The binder in this design run covers a patch of helix, loop and strand on a DUF4177 domain-containing protein from Oscillatoriales. The patch mixes exposed aromatic rings with charged and polar side chains, and the binder is an antibody Fv. Every structure and binding outcome here comes from prediction, with nothing measured.

Target sequence: MQKWEYLLAEASPYPFGDKLITIYINGKEWRQWKDKTLYELVNYLGNEGWELVAFSHNSKSDNNYLIFKRPKMTI

Starting binder: VH: EVQLVESGGGLVQPGGSLRLSCAASGFSVLTKDMHWVRQAPGKGLEWVASIFVFIDDISYADSVKGRFTISADTSKNTAYLQMNSLRAEDTAVYYCARELEPSPTSPDRTYWGQGTLVTVSS VL: DIQMTQSPSSLSASVGDRVTITCRASQSIEDDLAWYQQKPGKAPKLLIYSASSLQSGVPSRFSGSRSGTDFTLTISSLQPEDFATYYCQQYYSKPFTFGQGTKVEIK

The predicted pose of the binder on its target:
Amino acid sequence: MQKWEYLLAEASPYPFGDKLITIYINGKEWRQWKDKTLYELVNYLGNEGWELVAFSHNSKSDNNYLIFKRPKMTI
Amino acid sequence: EVQLVESGGGLVQPGGSLRLSCAASGFSVLTKDMHWVRQAPGKGLEWVASIFVFIDDISYADSVKGRFTISADTSKNTAYLQMNSLRAEDTAVYYCARELEPSPTSPDRTYWGQGTLVTVSS
Amino acid sequence: DIQMTQSPSSLSASVGDRVTITCRASQSIEDDLAWYQQKPGKAPKLLIYSASSLQSGVPSRFSGSRSGTDFTLTISSLQPEDFATYYCQQYYSKPFTFGQGTKVEIK
């Protein structure tokens, strides 16, 4: 039976652009992607085998939440 | 397995040039940031340059800006450091390294090569 | 640029001793600090990342901690193979910078 691992990304862009101010991956900030675009980050994660399965925008915090999955190694 | 093999070091006169190579195996240089770090004889470690090919993100230490150029050839899975206008203070063992900052998506993080010696002397 | 001030520059200790090495960052780097071990003629080896996380394959006698901008590497019971030079490295922002190193000598 196929099992999945998940990655939760929280990404906050600048108010008038597509470049990122902050990115958290599973609660840990990933500063390497500051000032990069969400498009670049999503394509990078796709190249690393992560499939985007959900996207949500929080209008109060202006944060974007993304959920990715990837095949998990069978135990 | 991940391996990094540096080459291209040697003896060169001040003002000269060398190109260092870092041949990578076990991963793609396209998707892992690559770094050069140097260590002068008997001294500590100094970060020199980095490249993250996937988004073409390149950075240099102030001590080498304008003289050194980092690049990569993904078809050869190799990173390069072109060193021009070499000075005596550039004498060091040059290491290439992968991922000097941890990636939350990779369980194996930092790898170093064994280094190549560059000696800048008359 | 973020300066990493590492102390002591050297120390001598006996097998079985508890050894503590410290690094202080010149500004906040959060937990973006790594500890390396380097033996003569060898490349650095990663011991600790994210200030306190043990790298796979590294003995549990190594540990790291943070208090504000002060970071500590502890070797709980020094072994003969632990004589080496130890470096801290910040990866909060480029240029990445290293401490000056601590040479650990076994008595």
């Amino acid at each position: 039976m196929q099992k999945w691992e998940y990655l939760l990304a929280e990404a906050s862009p600048y108010p008038f652009g597509d470049k990122l101010i902050t990115i958290y991956i599973n609660g840990k900030e990933w500063r390497q992607w500051k000032d990069k675009t969400l498009y670049e980050l999503v394509n990078y994660l796709g190249n690393e085998g992560w499939e985007l399965v959900a996207f949500s925008h929080n209008s109060k915090s202006d944060n974007n939440y993304l959920i990715f999955k990837r095949p998990k190694m069978t135990i | 397995e991940v391996q990094l093999v540096e080459s291209g070091g040697g003896l060169v006169q001040p003002g000269g040039s060398l190109r260092l190579s870092c041949a990578a195996s076990g991963f793609s240089v396209l998707t892992k940031d690559m770094h050069w770090v140097r260590q002068a004889p008997g001294k500590g470690l100094e970060w020199v340059a980095s490249i993250f090919v996937f988004i073409d993100d390149i950075s240099y230490a102030d001590s080498v800006k304008g003289r050194f150029t980092i690049s990569a050839d993904t078809s050869k899975n190799t990173a390069y450091l072109q060193m021009n206008s070499l000075r005596a203070e550039d004498t060091a063992v040059y290491y290439c390294a992968r991922e000097l900052e941890p990636s939350p998506t990779s369980p194996d993080r930092t790898y170093w090569g064994q280094g190549t010696l560059v000696t800048v002397s008359s | 640029d973020i300066q990493m001030t590492q102390s002591p520059s050297s120390l001598s200790a006996s097998v079985g001793d508890r050894v503590t090495i410290t690094c202080r960052a010149s500004q906040s780097i959060e937990d973006d600090l790594a500890w390396y071990q380097q033996k003569p003629g060898k490349a650095p080896k990663l011991l600790i990342y994210s200030a306190s996380s043990l790298q796979s394959g590294v003995p549990s006698r190594f540990s790291g901690s943070r208090s504000g901008t002060d970071f500590t590497l502890t070797i709980s019971s020094l072994q003969p193979e632990d004589f080496a030079t130890y470096y801290c490295q910040q990866y909060y922002s480029k240029p990445f910078t290293f401490g000056q190193g601590t040479k650990v000598e076994i008595k």

The prefixes H: and L: mark the binder's heavy and light chains, and residues without a prefix belong to the target. Numbering runs sequentially along each chain, with no antibody scheme applied. Each step is built on and compared with the reference, the best design so far.

## Step 1: L:Y92F

L:Y92, in CDR-L3, rests against R31 on a target helix, and the swap removes only its hydroxyl. This is predicted to weaken binding. The variant has no reliable placement on the target, so its contacts cannot be read. The hydroxyl may suit the polar surroundings of the arginine.

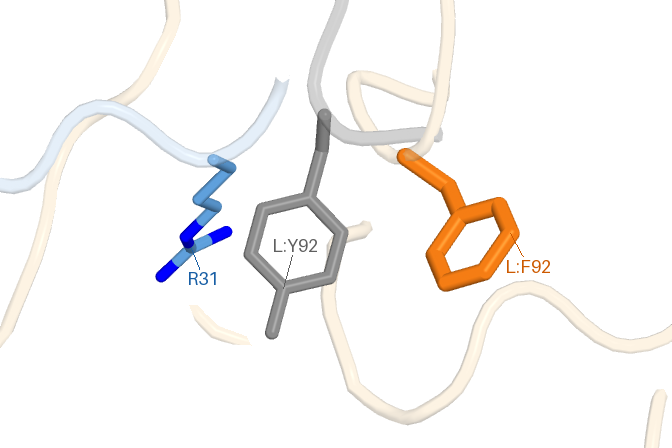
L:Y92F beside R31, with the old side chain in gray, the new one in orange and target residues in blue. Each close-up shows one of several predicted models, with close polar atoms joined by dashes; only those that persist from model to model count as bonds in the text.

## Step 2: H:K32S/F52W/P104W

H:K32 forms a salt bridge with E48, H:F52 sits against Q32, W33 and Y44, and H:P104 lies on I25 and W30. The variant comes out far behind in the prediction and finds no dependable pose. Lost charge pairing or crowding by the tryptophans could be responsible.

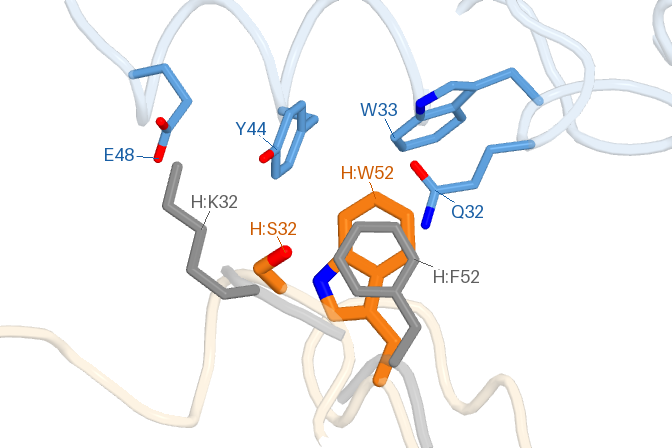
H:F52W and H:K32S with Q32, W33, Y44 and E48.

## Step 3: H:F54W

H:F54, in CDR-H2, lies along N43, Y44 and N47 on a target helix. Tryptophan here is predicted to strengthen binding, and the variant becomes the reference.

The new ring touches the same residues, and its broader face probably covers them more fully. That apparently outweighs losses nearby: the hydrogen bond from H:T31 to E48, the packing of H:I55 on E40 and the salt bridge from H:D57 to K36.

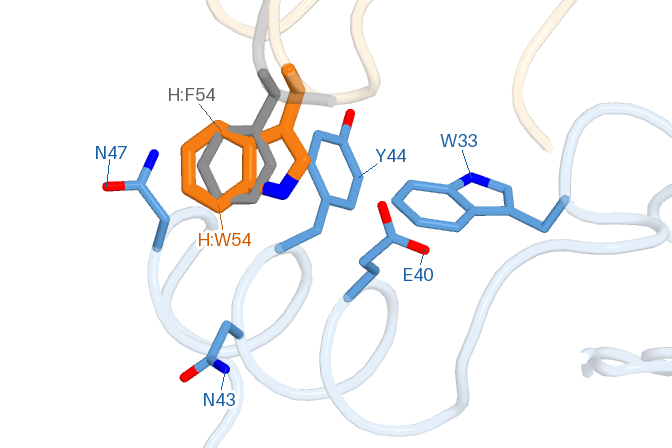
H:F54W among W33, E40, N43, Y44 and N47.

## Step 4: H:P104I

H:P104, in CDR-H3, meets the nonpolar surfaces of I25 and W30. Isoleucine is predicted to bind much worse, and its position on the target is uncertain. Since both residues are nonpolar, shape is the likelier issue. Proline is compact and restrains the backbone, which may hold the loop in a form that fits.

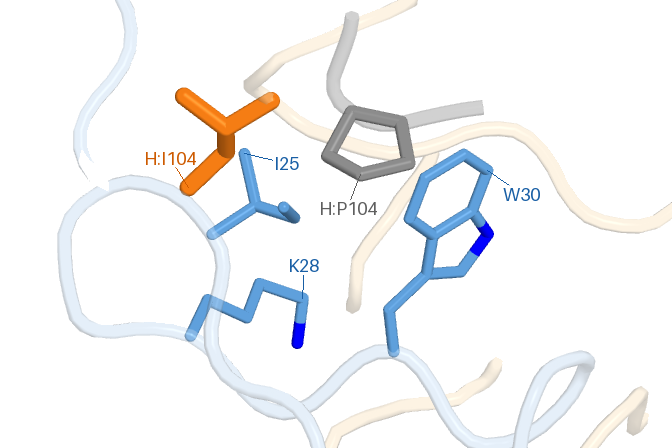
H:P104I near I25, K28 and W30.

## Step 5: H:F52Y and L:D31G/S50G

H:F52 nestles against Q32, W33 and Y44, while L:D31 has no lasting contact and L:S50 only grazes K28. The combination is predicted to impair binding severely, leaving no clear pose. The added hydroxyl may be hard to accommodate, or the glycines may loosen the light-chain loops.

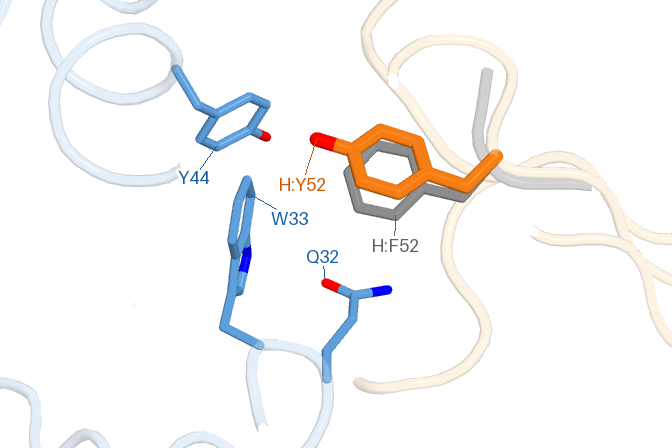
H:F52Y with Q32, W33 and Y44.

## Step 6: H:T31I

H:T31, in CDR-H1, leans on Y44 and hydrogen-bonds to it through the backbone. The swap is predicted to be harmful. Isoleucine keeps both interactions, but nearby H:D33 loses its hydrogen bond to Q32. A larger, wholly nonpolar side chain may nudge the loop out of place.

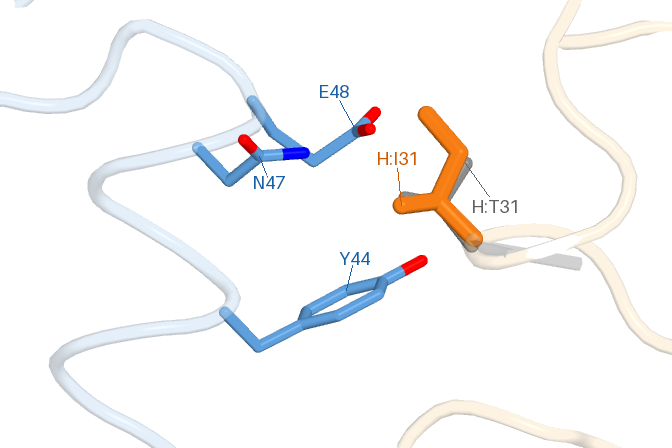
H:T31I beside Y44, N47 and E48.

## Step 7: H:W54Q/I55Y/S103L and L:E30Y

H:W54 covers N43, Y44 and N47, H:I55 touches W33 and K36, and H:S103 brushes W30. L:E30 pairs with R31 but also lies near the like-charged E29. This variant is predicted to bind far worse and cannot be placed with confidence. Losing the ring at H:54 is a plausible cause, though any of the swaps could contribute.

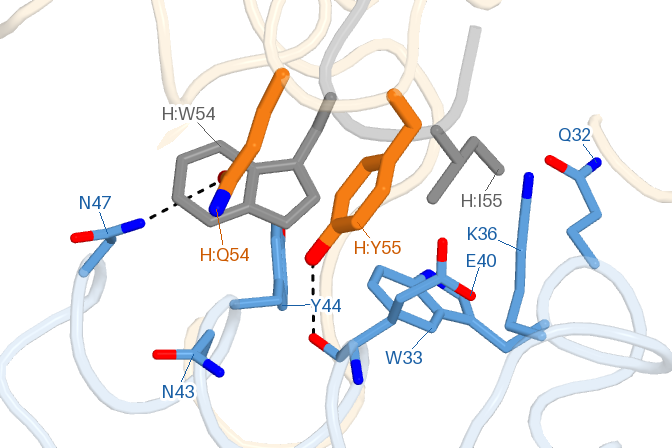
H:I55Y and H:W54Q with Q32, W33, K36, E40, N43, Y44 and N47.

## Step 8: H:T31E/K32R/W54V and L:Y92F

The original residues all make contact: H:T31 with Y44, H:K32 with E48, H:W54 with N43, Y44 and N47, and L:Y92 with R31. Replacing them together is predicted to weaken binding greatly.

The binder shifts to a different pose. H:V54 packs on L7 and W50 and forms a backbone hydrogen bond with W50, H:E31 and H:R32 merely skim N26, and L:F92 loses touch. Too many anchors have probably changed for the original pose to hold.

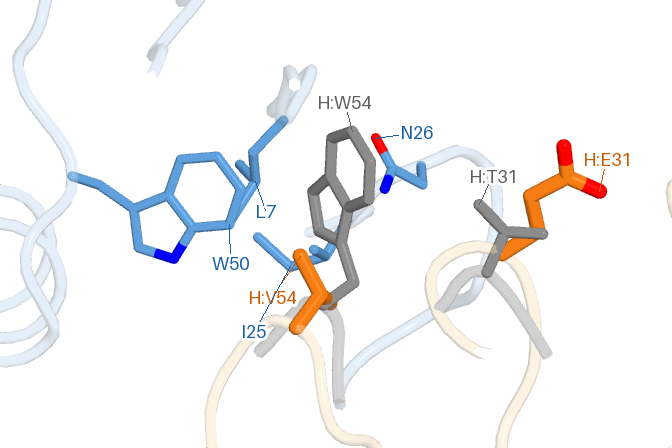
H:W54V and H:T31E with L7, I25, N26 and W50.

## Step 9: H:T105I/S106E/R109K and L:K94Y

H:T105 sits on L7 and W30, while the other three residues have no regular target contact. The set comes out ahead in the prediction, and all four swaps pass into the reference.

H:I105 extends the packing to W50, H:E106 forms a salt bridge with R70, and L:Y92 gains a backbone hydrogen bond to R31. H:K109 and L:Y94 stay out of contact. A nonpolar side chain among leucine and tryptophans makes chemical sense, as does an acid beside arginine, but neither swap is tested alone.

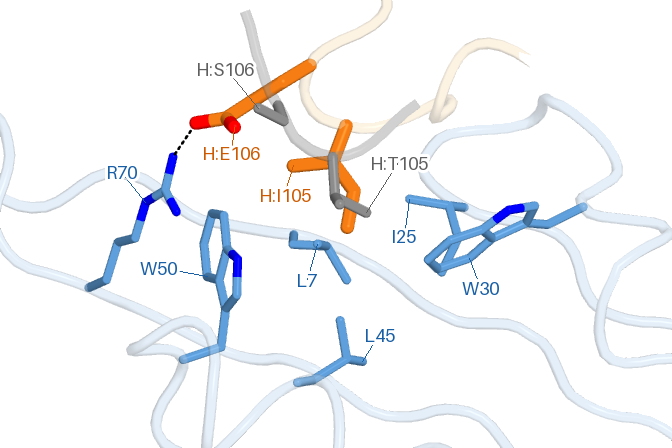
H:T105I and H:S106E with L7, I25, W30, L45, W50 and R70.

## Step 10: H:W54F/S103W/E106D and L:D31E

In this reference, H:W54 touches W33, N43, Y44 and N47 and hydrogen-bonds to the backbone of E40. H:S103 grazes W30, H:E106 pairs with R70, and L:D31 has no steady partner. The swaps are predicted to be very harmful, and no trustworthy pose emerges. Phenylalanine undoes step 3 and cannot donate that hydrogen bond, while a shorter acid or a bulky H:W103 may add to the cost.

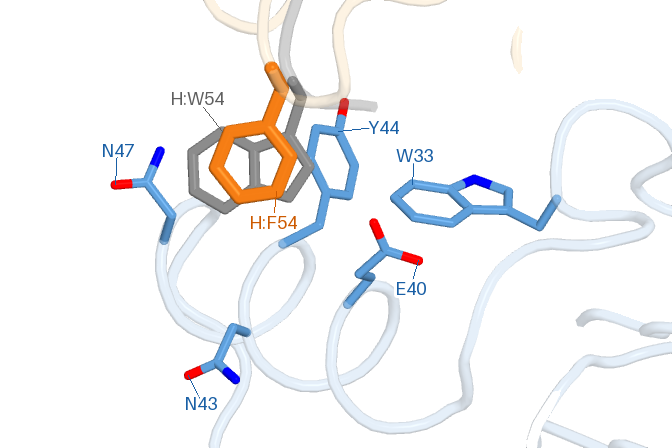
H:W54F among W33, E40, N43, Y44 and N47.

## Step 11: H:F52L/E101D and L:D31E

H:F52 contacts Q32, W33 and Y44, H:E101 rests on Q32, and L:D31 makes no consistent contact. The prediction puts this variant far behind, with its placement unresolved. Leucine lacks a flat ring and aspartate has less reach, so either could weaken the fit around Q32.

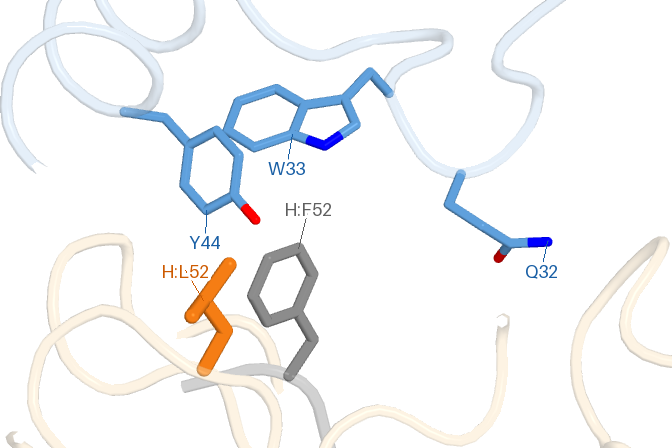
H:F52L with Q32, W33 and Y44.

## Step 12: H:T31P and L:D31N/D32Y

H:T31 holds Y44 through packing and a backbone hydrogen bond. L:D31 has no steady partner, but L:D32 forms salt bridges with K28 and R31. These swaps are predicted to impair binding sharply, and the pose is uncertain. Removing negative charge beside basic target residues is one possible cause, and proline distorting CDR-H1 is another.

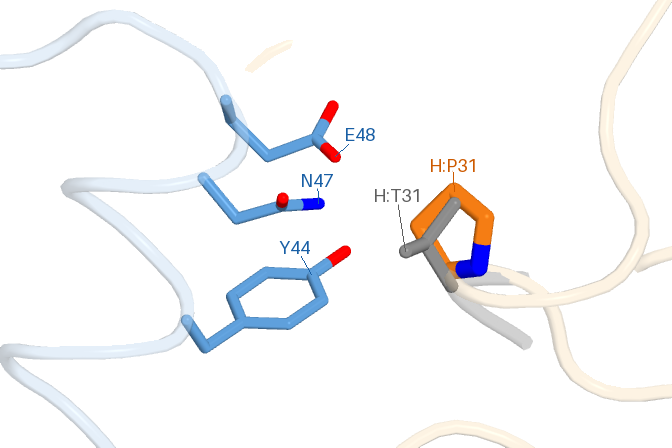
H:T31P near Y44, N47 and E48.

## Step 13: H:I105W/E106M and L:D31E/Y92L

H:I105 packs against L7, W30 and W50, and H:E106 pairs with R70. L:Y92 packs on R31 and bonds to it through the backbone, while L:D31 lacks a regular contact. The variant is predicted to bind worse.

H:W105 keeps L7 and W30 and trades W50 for I25 and K28, while H:P104 loses I25 and W30. The big ring seems to displace its neighbor. H:M106 and L:E31 hold no contact, and L:L92 hardly reaches R31. Gains elsewhere (H:T31 with E48, H:I55 with Q32, H:P107 with R70) apparently fail to compensate.

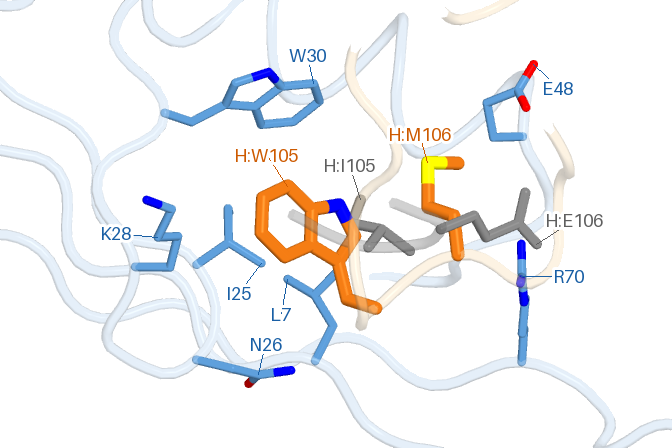
H:I105W and H:E106M with L7, I25, N26, K28, W30, E48 and R70.

## Step 14: H:I55M and L:E30D/Q55K

H:I55 lies against W33 and K36, L:E30 pairs with R31 while sitting close to E29, and L:Q55 has no lasting contact. The trio is predicted to improve binding and is carried forward as the reference.

H:M55 keeps the old contacts and also reaches E40, although H:W54 lets go of N43. L:D30 gives up both the salt bridge and the like-charge encounter, and L:K55 remains without a partner. Methionine's flexible reach or relief of repulsion could explain the gain.

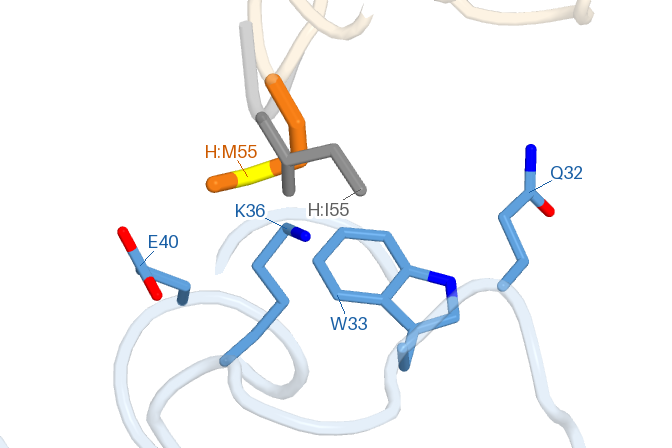
H:I55M beside Q32, W33, K36 and E40.

## Step 15: H:E99D

H:E99, in CDR-H3, has no steady contact with the target. Shortening it is predicted to be harmless, with no clear gain, so the reference stays.

H:D99 makes no contact either, yet the loop's interactions shift. H:I105 gains L45 and E48, H:E101 loses its hydrogen bond to the Q32 backbone, and H:E106 loses R70 and approaches the like-charged E48. Extra packing may offset the polar losses.

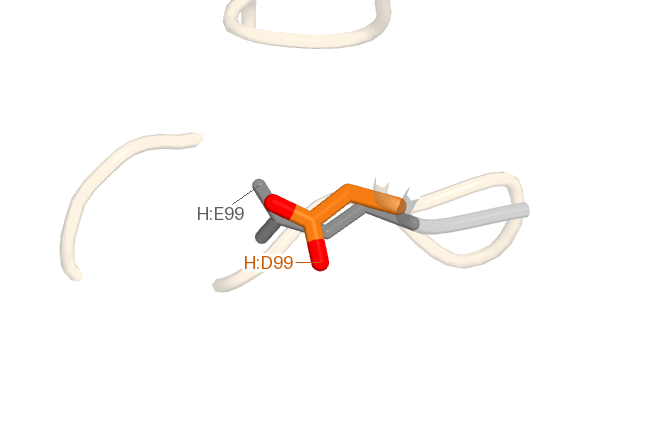
A close-up of H:E99D, with no target residue near enough to draw.

## Step 16: H:F52N/W54I/I105L and L:Y92W

H:F52 touches Q32, W33 and Y44, and H:W54 touches W33, Y44 and N47. H:I105 meets L7, W30 and W50, and L:Y92 holds R31. The changes are predicted to weaken binding drastically, with no convincing pose. Stripping both rings from CDR-H2 is a likely contributor, though the other swaps cannot be cleared.

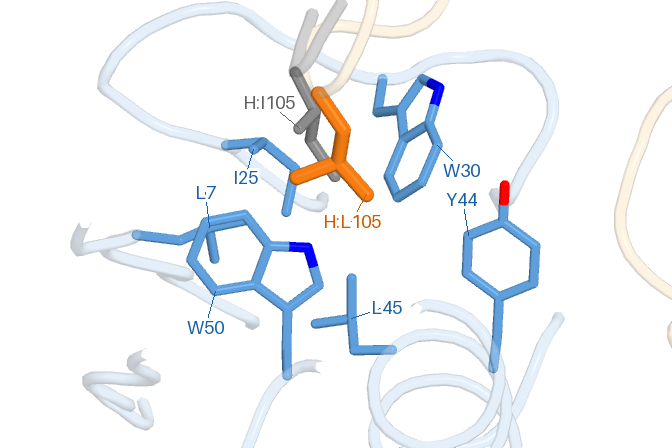
H:I105L with L7, I25, W30, Y44, L45 and W50.

## Step 17: H:K32H/W54Y/M55I and L:F96L

H:K32 pairs with E48, H:W54 covers W33, Y44 and N47, and H:M55 spans W33, K36 and E40. L:F96 has no regular contact. This design comes out behind in the prediction.

H:H32 scarcely touches E48, H:I55 loses E40, and H:E101 loses its hydrogen bond to Q32. H:Y54 packs on W33, N43 and Y44 and hydrogen-bonds to the backbone of the latter two, while L:L96 remains out of contact. H:T31 gains E48, H:S103 gains W30 and L:D30 gains R31. The contacts give no clear explanation, though the lost lysine salt bridge may matter.

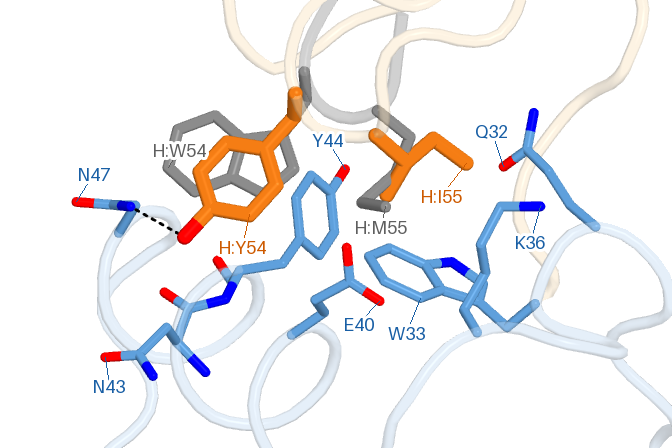
H:W54Y and H:M55I with Q32, W33, K36, E40, N43, Y44 and N47.

## What this target wants

The best design is the reference from step 14, carrying H:F54W/I55M/T105I/S106E/R109K and L:E30D/Q55K/K94Y. It is predicted to bind far better than the start, with moderate confidence in the modelled interface.

Final binder: VH: EVQLVESGGGLVQPGGSLRLSCAASGFSVLTKDMHWVRQAPGKGLEWVASIFVWMDDISYADSVKGRFTISADTSKNTAYLQMNSLRAEDTAVYYCARELEPSPIEPDKTYWGQGTLVTVSS VL: DIQMTQSPSSLSASVGDRVTITCRASQSIDDDLAWYQQKPGKAPKLLIYSASSLKSGVPSRFSGSRSGTDFTLTISSLQPEDFATYYCQQYYSYPFTFGQGTKVEIK

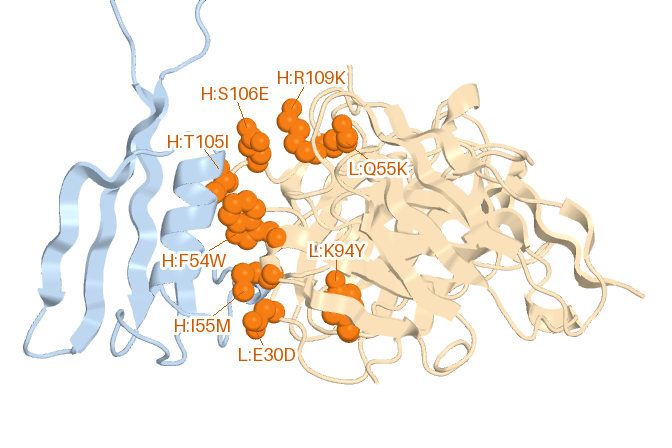
The whole final complex, with the target in pale blue, the binder in pale orange and side chains that differ from the start as orange spheres.

The predictions favor aromatic rings against the target's W33 and Y44: phenylalanine at H:52 and tryptophan at H:54, with flexible methionine alongside at H:55. On L7, I25, W30 and W50, they favor compact nonpolar residues, proline at H:104 and isoleucine at H:105. Threonine suits H:31 beside Y44, and tyrosine suits L:92 beside R31. Single swaps support the choices at H:31, H:54, H:104 and L:92, while the rest are inferred from combined changes.

Around this core, the favored design matches charges, pairing H:K32 with E48, H:D57 with K36, L:D32 with K28 and H:E106 with R70, although step 15 suggests that the R70 pair can be traded away. H:D33 and H:E101 add hydrogen bonds to Q32.

The predictions argue against giving up the CDR-H2 rings, replacing H:P104 or L:Y92, putting isoleucine at H:31, or crowding the tip of CDR-H3 with tryptophan. They favor fuller coverage of the target where it leaves the neighboring anchors in place.